Side-chain edits in a minibinder against the cyanophage Pam3 plug protein gp18

The target was a cyanophage baseplate Pam3 plug gp18 domain-containing protein, or possibly one domain of it, and the binder was a helical design of 79 residues.

Target sequence: MQFLNFDVGDYNLDQFLNFNLEGVIYTFRFRHNSRDGWYLAIYDPSKFIKDEEDNTEALLYGEVKVMPNQNILKHTVSETLPDGYLSFIDTELKSYEDYTLPSFDNIGADKRFLLCYWTRAELSGTELEKYL

Starting binder sequence: SDDDDESSPEFRRQLRQAVRVGRRFLRMVPAGDEVPLFLQLIAYSAFVNIDDPRLKRRQREVFSPEELAILIRAGRRLQ

In silico complex, binder last:
Amino acid sequence: MQFLNFDVGDYNLDQFLNFNLEGVIYTFRFRHNSRDGWYLAIYDPSKFIKDEEDNTEALLYGEVKVMPNQNILKHTVSETLPDGYLSFIDTELKSYEDYTLPSFDNIGADKRFLLCYWTRAELSGTELEKYL
Amino acid sequence: SDDDDESSPEFRRQLRQAVRVGRRFLRMVPAGDEVPLFLQLIAYSAFVNIDDPRLKRRQREVFSPEELAILIRAGRRLQ
């Protein structure tokens, strides 16, 4: 398992970061829509052009709305995407009544909602295997 | 190289977040609180299924043997 760390803030409302997942580099986009919350997209770094306004040809997946405790990659069938479990995990949720959604300043490194990646092999034989 | 160094910002973030999750878990178990499945999965991955010997060593510096036994047992319950 790895944490995919990024920082949010006034200057980080639309950012691109590279992450290594199982030896493959991906470009991730984290974009905040002040009306609707956080969105995530994944790009092919070999086709991605920094400071280009239109990277549609590099887009592998997304944009999807950030929701907690679910596999972002669920139902994807792509040779170019990782096949593991990618999720924003609520690290502060008790099983009782403390439900909160991802918002402006509570996702990313050192925040309530941590972006985590597990390989398919790591989840094999666990209760989460069925959610791959 | 620099990205794999224990002093690197990324390594320190990985460790800090694992420690924070581990300490939250350790507070919930003695209190009899129900532990969410996702925290159990993080405990499994961070304390049972560790591939990074540097992270494993640093966790032994932060947690007592008794605390590590609780974290490891909780992680293994997913198996």

Two binder helices covered the site. Helix 2 made mostly polar contacts with target loops carrying Phe3, Asn5, Asp7, Thr91, Glu92 and Asp110. Helix 3 lay against a hydrophobic target surface that included Ile89, Trp118 and Leu128.

All structures and binding effects described here were computed, and would need confirming by experiment. Each trial edited the reference, meaning the best design so far, and was compared with it.

1. Arg16→His with Leu37→Trp made no appreciable difference to predicted binding. The histidine replaced a salt bridge to target Asp110 with a hydrogen bond. The tryptophan kept contact with target Leu128 but not Glu127, and binder Phe38 lost its packing against target Tyr85 and Leu128. These rearrangements appeared tolerable, but neither edit was kept.

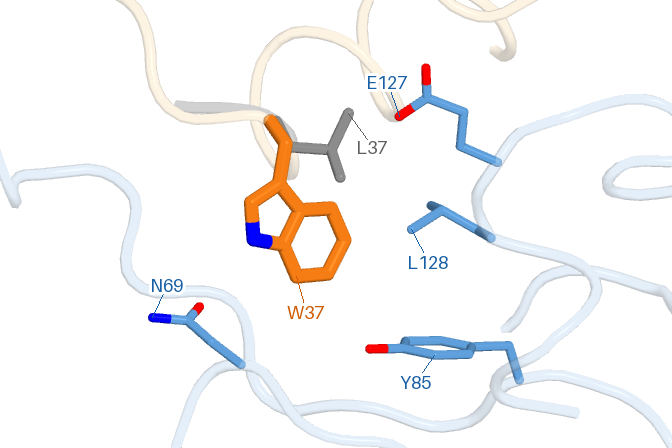
Leu37→Trp is shown near target Asn69, Tyr85, Glu127 and Leu128, with the old side chain gray, the new one orange and target residues blue. These views use one predicted model apiece and draw its polar contacts as dashes; the text goes by what most predictions agree on, which may be fewer bonds.

2. Versus the reference, the Leu39→Thr variant was predicted to be an equally good binder. This helix 3 leucine had only grazed target Thr91, so there was probably little to lose when threonine made no lasting contact. Binder Phe38 also parted from target Leu128. Leucine was retained.

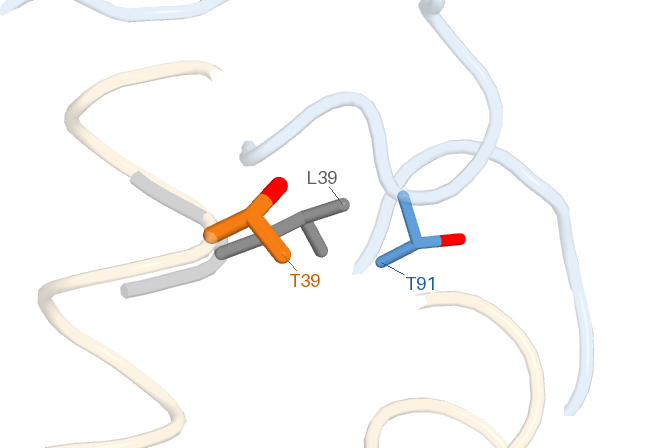
Leu39→Thr is shown beside target Thr91.

3. When Gln17→Ile was introduced, modelled binding was weakened. From helix 2, glutamine had packed against target Phe3 and Leu114 and hydrogen-bonded to the backbone of target Asp110. An isoleucine side chain cannot form that bond, which may have mattered in this background, but the variant could not be placed reliably on the target. The edit was dropped.

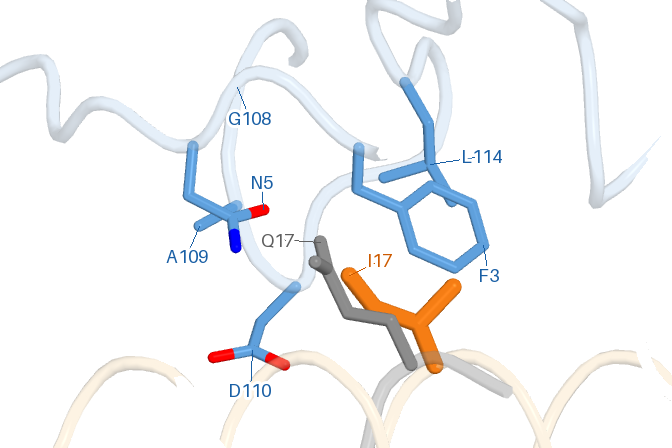
Gln17→Ile is shown among target residues including Phe3, Asp110 and Leu114.

4. With Glu10→Asp swapped in, the design was expected to bind just like the reference. The shorter acid on helix 2 gave up a hydrogen bond to target Asn5 and merely brushed that residue, suggesting that the bond contributed little. Glutamate stayed.

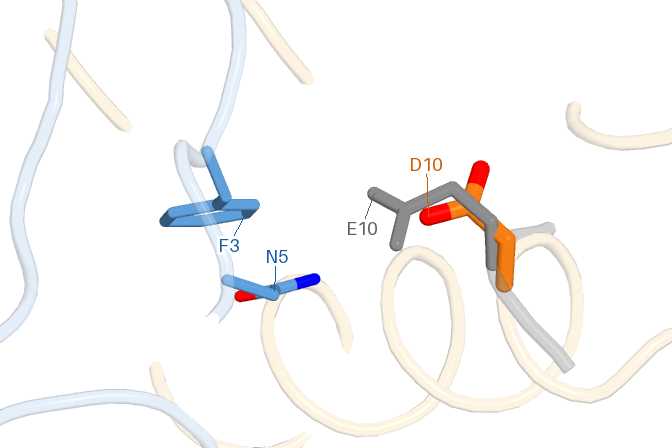
Glu10→Asp is shown with target Phe3 and Asn5.

5. The modelled complex bearing Glu34→Asp was likely no tighter or looser than that of the reference. Neither acid at this loop position engaged the target consistently, and the starting design remained the reference.

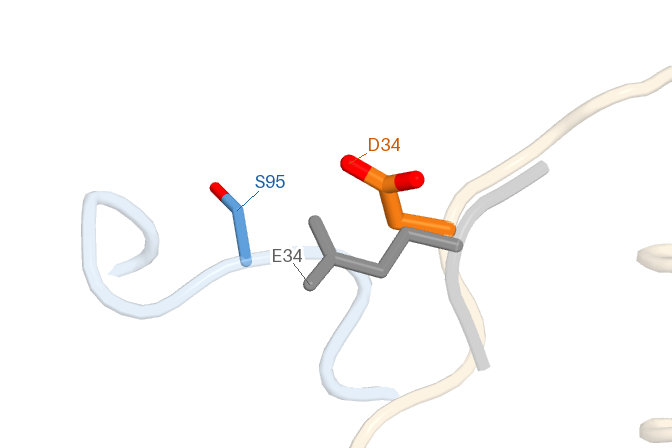
Glu34→Asp is shown near target Ser95.

6. Arg13→Phe made the predicted binding far better. On helix 2, arginine had rested against target Asn5 and formed a salt bridge with target Asp7. Phenylalanine lost the bridge but packed against target Phe3, Leu4, Asn5 and Ala109. Burying a ring among these largely nonpolar groups probably outweighed a charge pair that had to compete with water. Binder Arg16 and Met28 also gained packing against target Asp110 and Lys94, respectively. This variant became the reference.

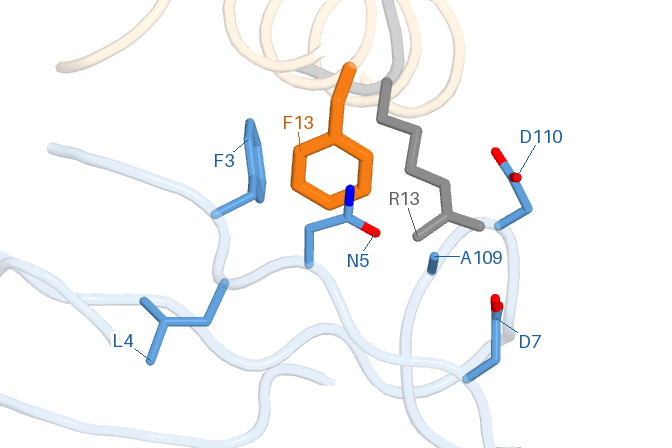
Arg13→Phe is shown with target Phe3, Leu4, Asn5, Asp7, Ala109 and Asp110.

7. Versus the reference, the variant with Pro30→Ala and Ile72→Arg was predicted to be the stronger binder. Neither position, in helices 2 and 5 respectively, held a target contact before or after. Elsewhere, binder Asp33 gained a salt bridge to target Lys94, while binder Gln14 lost packing against target Gln2. Removing proline may have let the nearby loop settle differently, but the two edits were never separated, so neither could be credited alone. Both were carried forward.

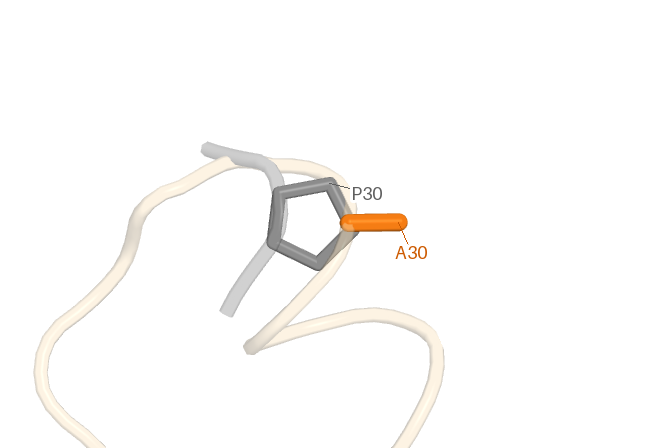
Pro30→Ala is shown with no target residue close enough to draw.

8. When Pro9→Glu and Gln17→Ile were introduced, computed binding was left essentially unchanged. Position 9 of helix 2 stayed out of the interface. Ile17 lost glutamine's hydrogen bonds to target Asp110 but packed against target Phe3, Ala109 and Leu114. Among other shifts, binder Arg20 exchanged a hydrogen bond to the target Lys111 backbone for a salt bridge to target Asp110, and binder Pro36 met target Leu93 and Lys94. The contrast with trial 3 might reflect support from binder Phe13, although positions 9, 30 and 72 also differed. Neither edit was kept.

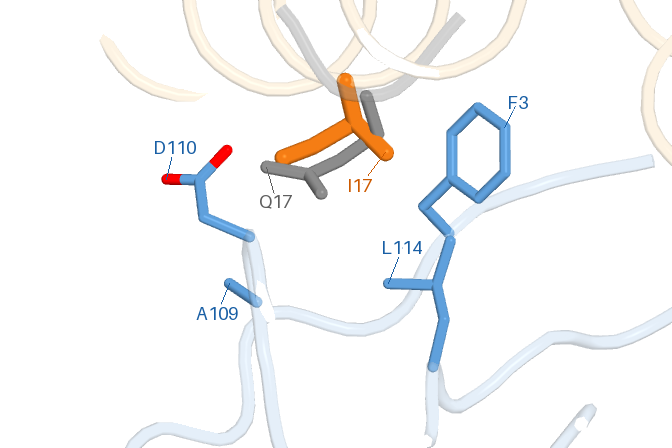
Gln17→Ile is shown with target Phe3, Ala109, Asp110 and Leu114.

9. Swapping in Ile70→Gln gave a design expected to bind much as the reference did. Neither the hydrophobic nor the polar side chain made a stable target contact from helix 5, and isoleucine was retained.

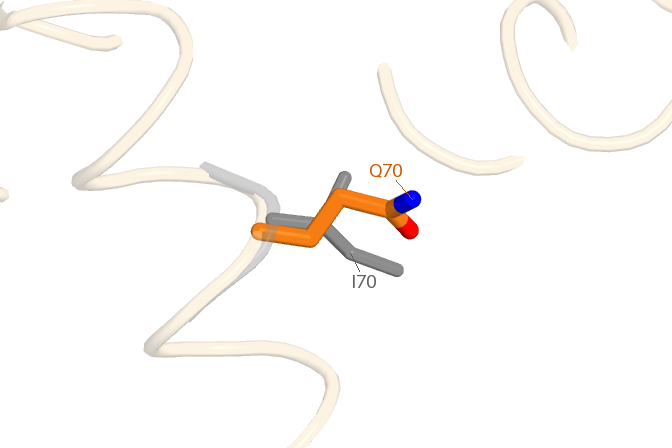
Ile70→Gln is shown with no target residue within drawing range.

10. The complex bearing Asp33→Glu and Gln40→Lys was predicted to be about as tight as that of the reference. The longer loop residue lost the salt bridge to target Lys94, while position 40 on helix 3 remained unengaged. Binder Arg24 also lost a hydrogen bond to the target Thr91 backbone and packing against target Glu92. The bridge that appeared in trial 7 therefore seemed dispensable. The reference stood.

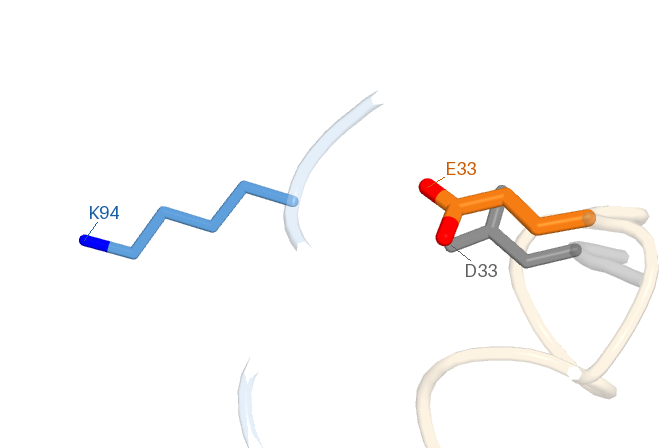
Asp33→Glu is shown beside target Lys94.

11. Leu37→Lys made the design bind no differently in the prediction. This helix 3 position traded packing against target Leu128 for a salt bridge to target Glu127, so its surroundings apparently suited either chemistry. Binder Glu34 gained contact with target Ser95, and binder Arg24 again lost its bond to target Thr91. Leucine was kept.

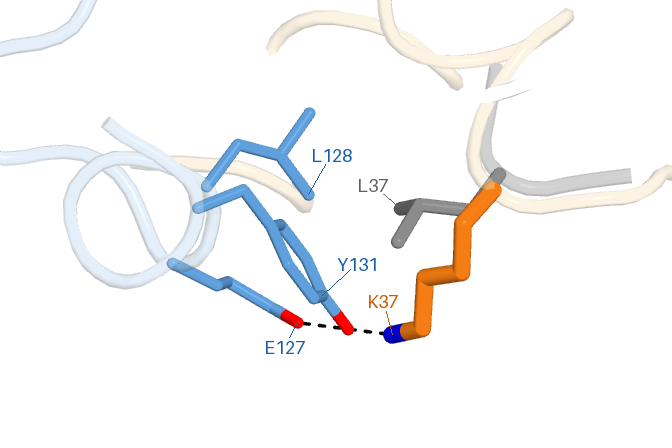
Leu37→Lys is shown with target Glu127, Leu128 and Tyr131.

12. Versus the reference, the Phe25→Ile variant was computed to be the stronger binder. Neither residue at this helix 2 position made a persistent target contact, so the contacts did not explain the gain. Altered packing within the binder was one possibility. The variant became the reference.

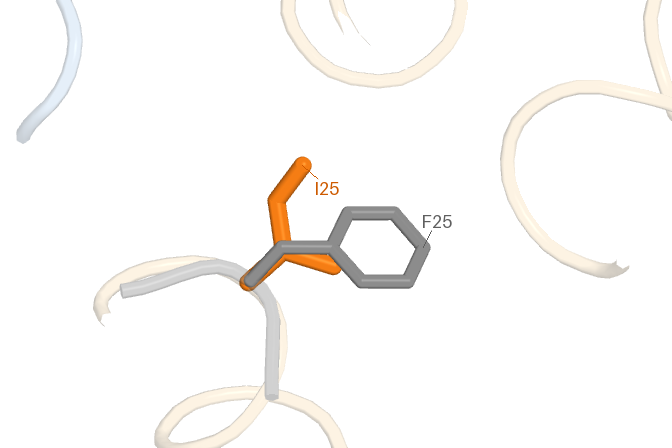
Phe25→Ile is shown with no target residue near enough to include.

13. When Leu39→Phe and Leu78→Phe were introduced, predicted binding was weakened. Phe39 lay against target Thr91, as leucine did in the reference. On helix 5, Phe78 packed against target Thr126, where leucine had only skimmed Thr126 and Glu127. Binder Arg20 gained a hydrogen bond to target Thr91, but binder Ile42 lost contact with target Ile89, and binder Asp33 lost its bridge to target Lys94. Added bulk may have disturbed the seating of helix 3, though neither edit was tested alone. Both were discarded.

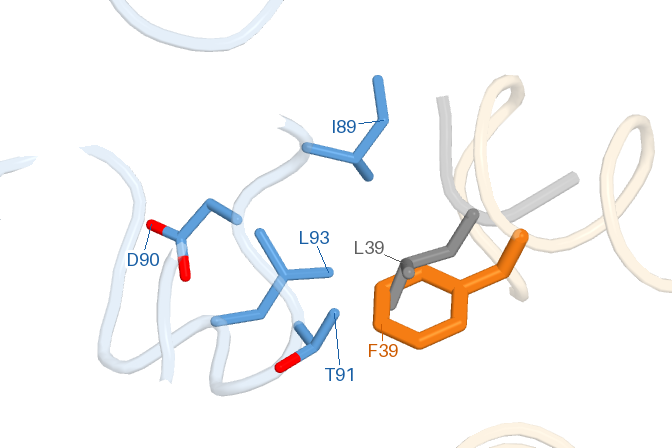
Leu39→Phe is shown with target Ile89, Asp90, Thr91 and Leu93.

14. With Leu39→Val swapped in, modelled binding ended up level with the reference. The smaller side chain still reached target Thr91, which apparently sufficed, although binder Gln17 lost packing against target Leu114. The edit was not adopted.

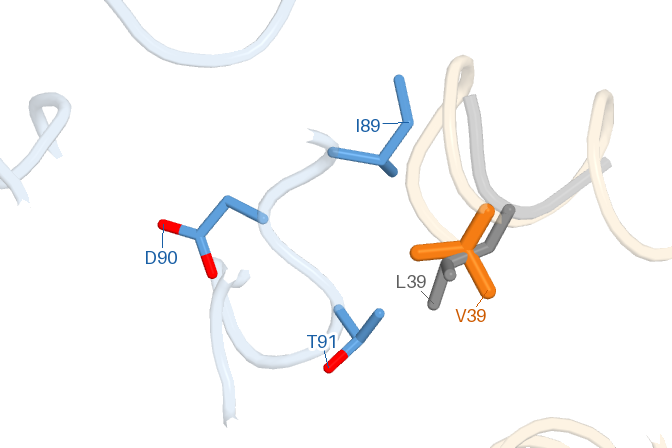
Leu39→Val is shown with target Ile89, Asp90 and Thr91.

15. The complex bearing Val21→Ile was predicted to be no different in strength from that of the reference. An extra methylene group on helix 2 turned glancing contacts with target Thr91 and Leu114 into fuller packing, yet closer contact brought no evident benefit. Valine stayed.

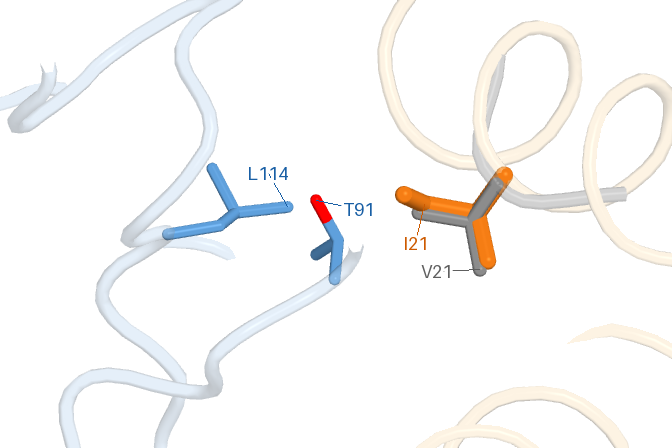
Val21→Ile is shown with target Thr91 and Leu114.

16. Phe13→Arg with Ile42→Leu made the predicted binding worse. On helix 3, Leu42 preserved isoleucine's contacts with target Phe3, Ile89 and Trp118. Arg13 recovered its salt bridge to target Asp7 but surrendered packing against target Phe3, Leu4 and Ala109. Binder Gln17 gained contact with target Ala109, and binder Arg20 moved its hydrogen bond from the backbone of target Lys111 to that of Asp110. Given trial 6, loss of the ring was the likelier cause, although an effect of Leu42 could not be excluded. Neither edit was kept.

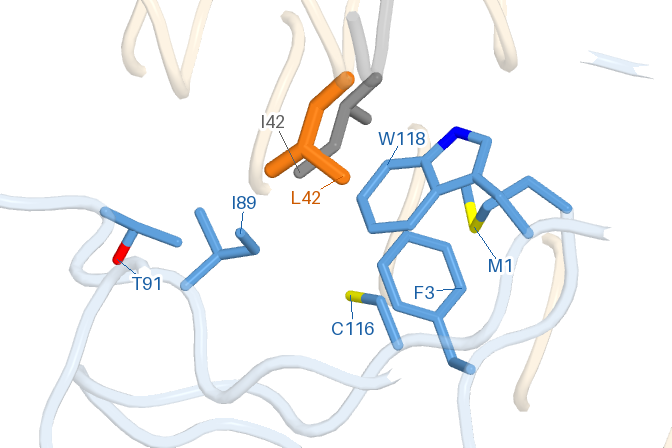
Ile42→Leu is shown with target Met1, Phe3, Ile89, Thr91, Cys116 and Trp118.

The best design overall came from trial 12. It carried Arg13→Phe, Phe25→Ile, Pro30→Ala and Ile72→Arg, had a confidently modelled interface, and was predicted to bind far better than the starting design.

Final binder sequence: SDDDDESSPEFRFQLRQAVRVGRRILRMVAAGDEVPLFLQLIAYSAFVNIDDPRLKRRQREVFSPEELAILRRAGRRLQ

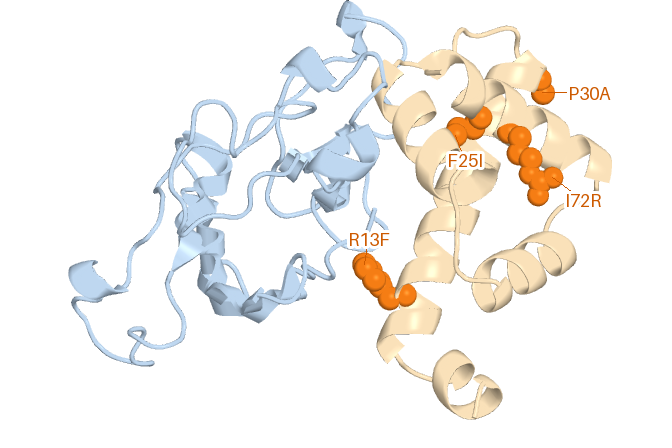
The whole final complex is shown with the target pale blue, the binder pale orange and the side chains that differ from the start as orange spheres.

Above all, the predictions favored phenylalanine over arginine at binder position 13, set against target Phe3, Leu4, Asn5 and Ala109. Polar residues completed that face of helix 2: Gln14 bonded to the target Phe3 backbone, Arg16, Gln17 and Arg20 gathered around target Asp110 and Lys111, and Arg24 reached the backbone of target Thr91 and Glu92. On helix 3, hydrophobic Phe38, Leu41 and Ile42 covered the target surface around Ile89 and Trp118, with binder Ser45 hydrogen-bonded to that tryptophan, although none of these four was edited alone.

Away from the interface, the predictions favored binder Ile25 and the pairing of Ala30 with Arg72. Binder position 37 accepted varied chemistry, and position 39 accepted smaller side chains. The changes to avoid were trading the ring at position 13 for a salt bridge, placing phenylalanine at both 39 and 78, and replacing Gln17 with isoleucine in the starting background.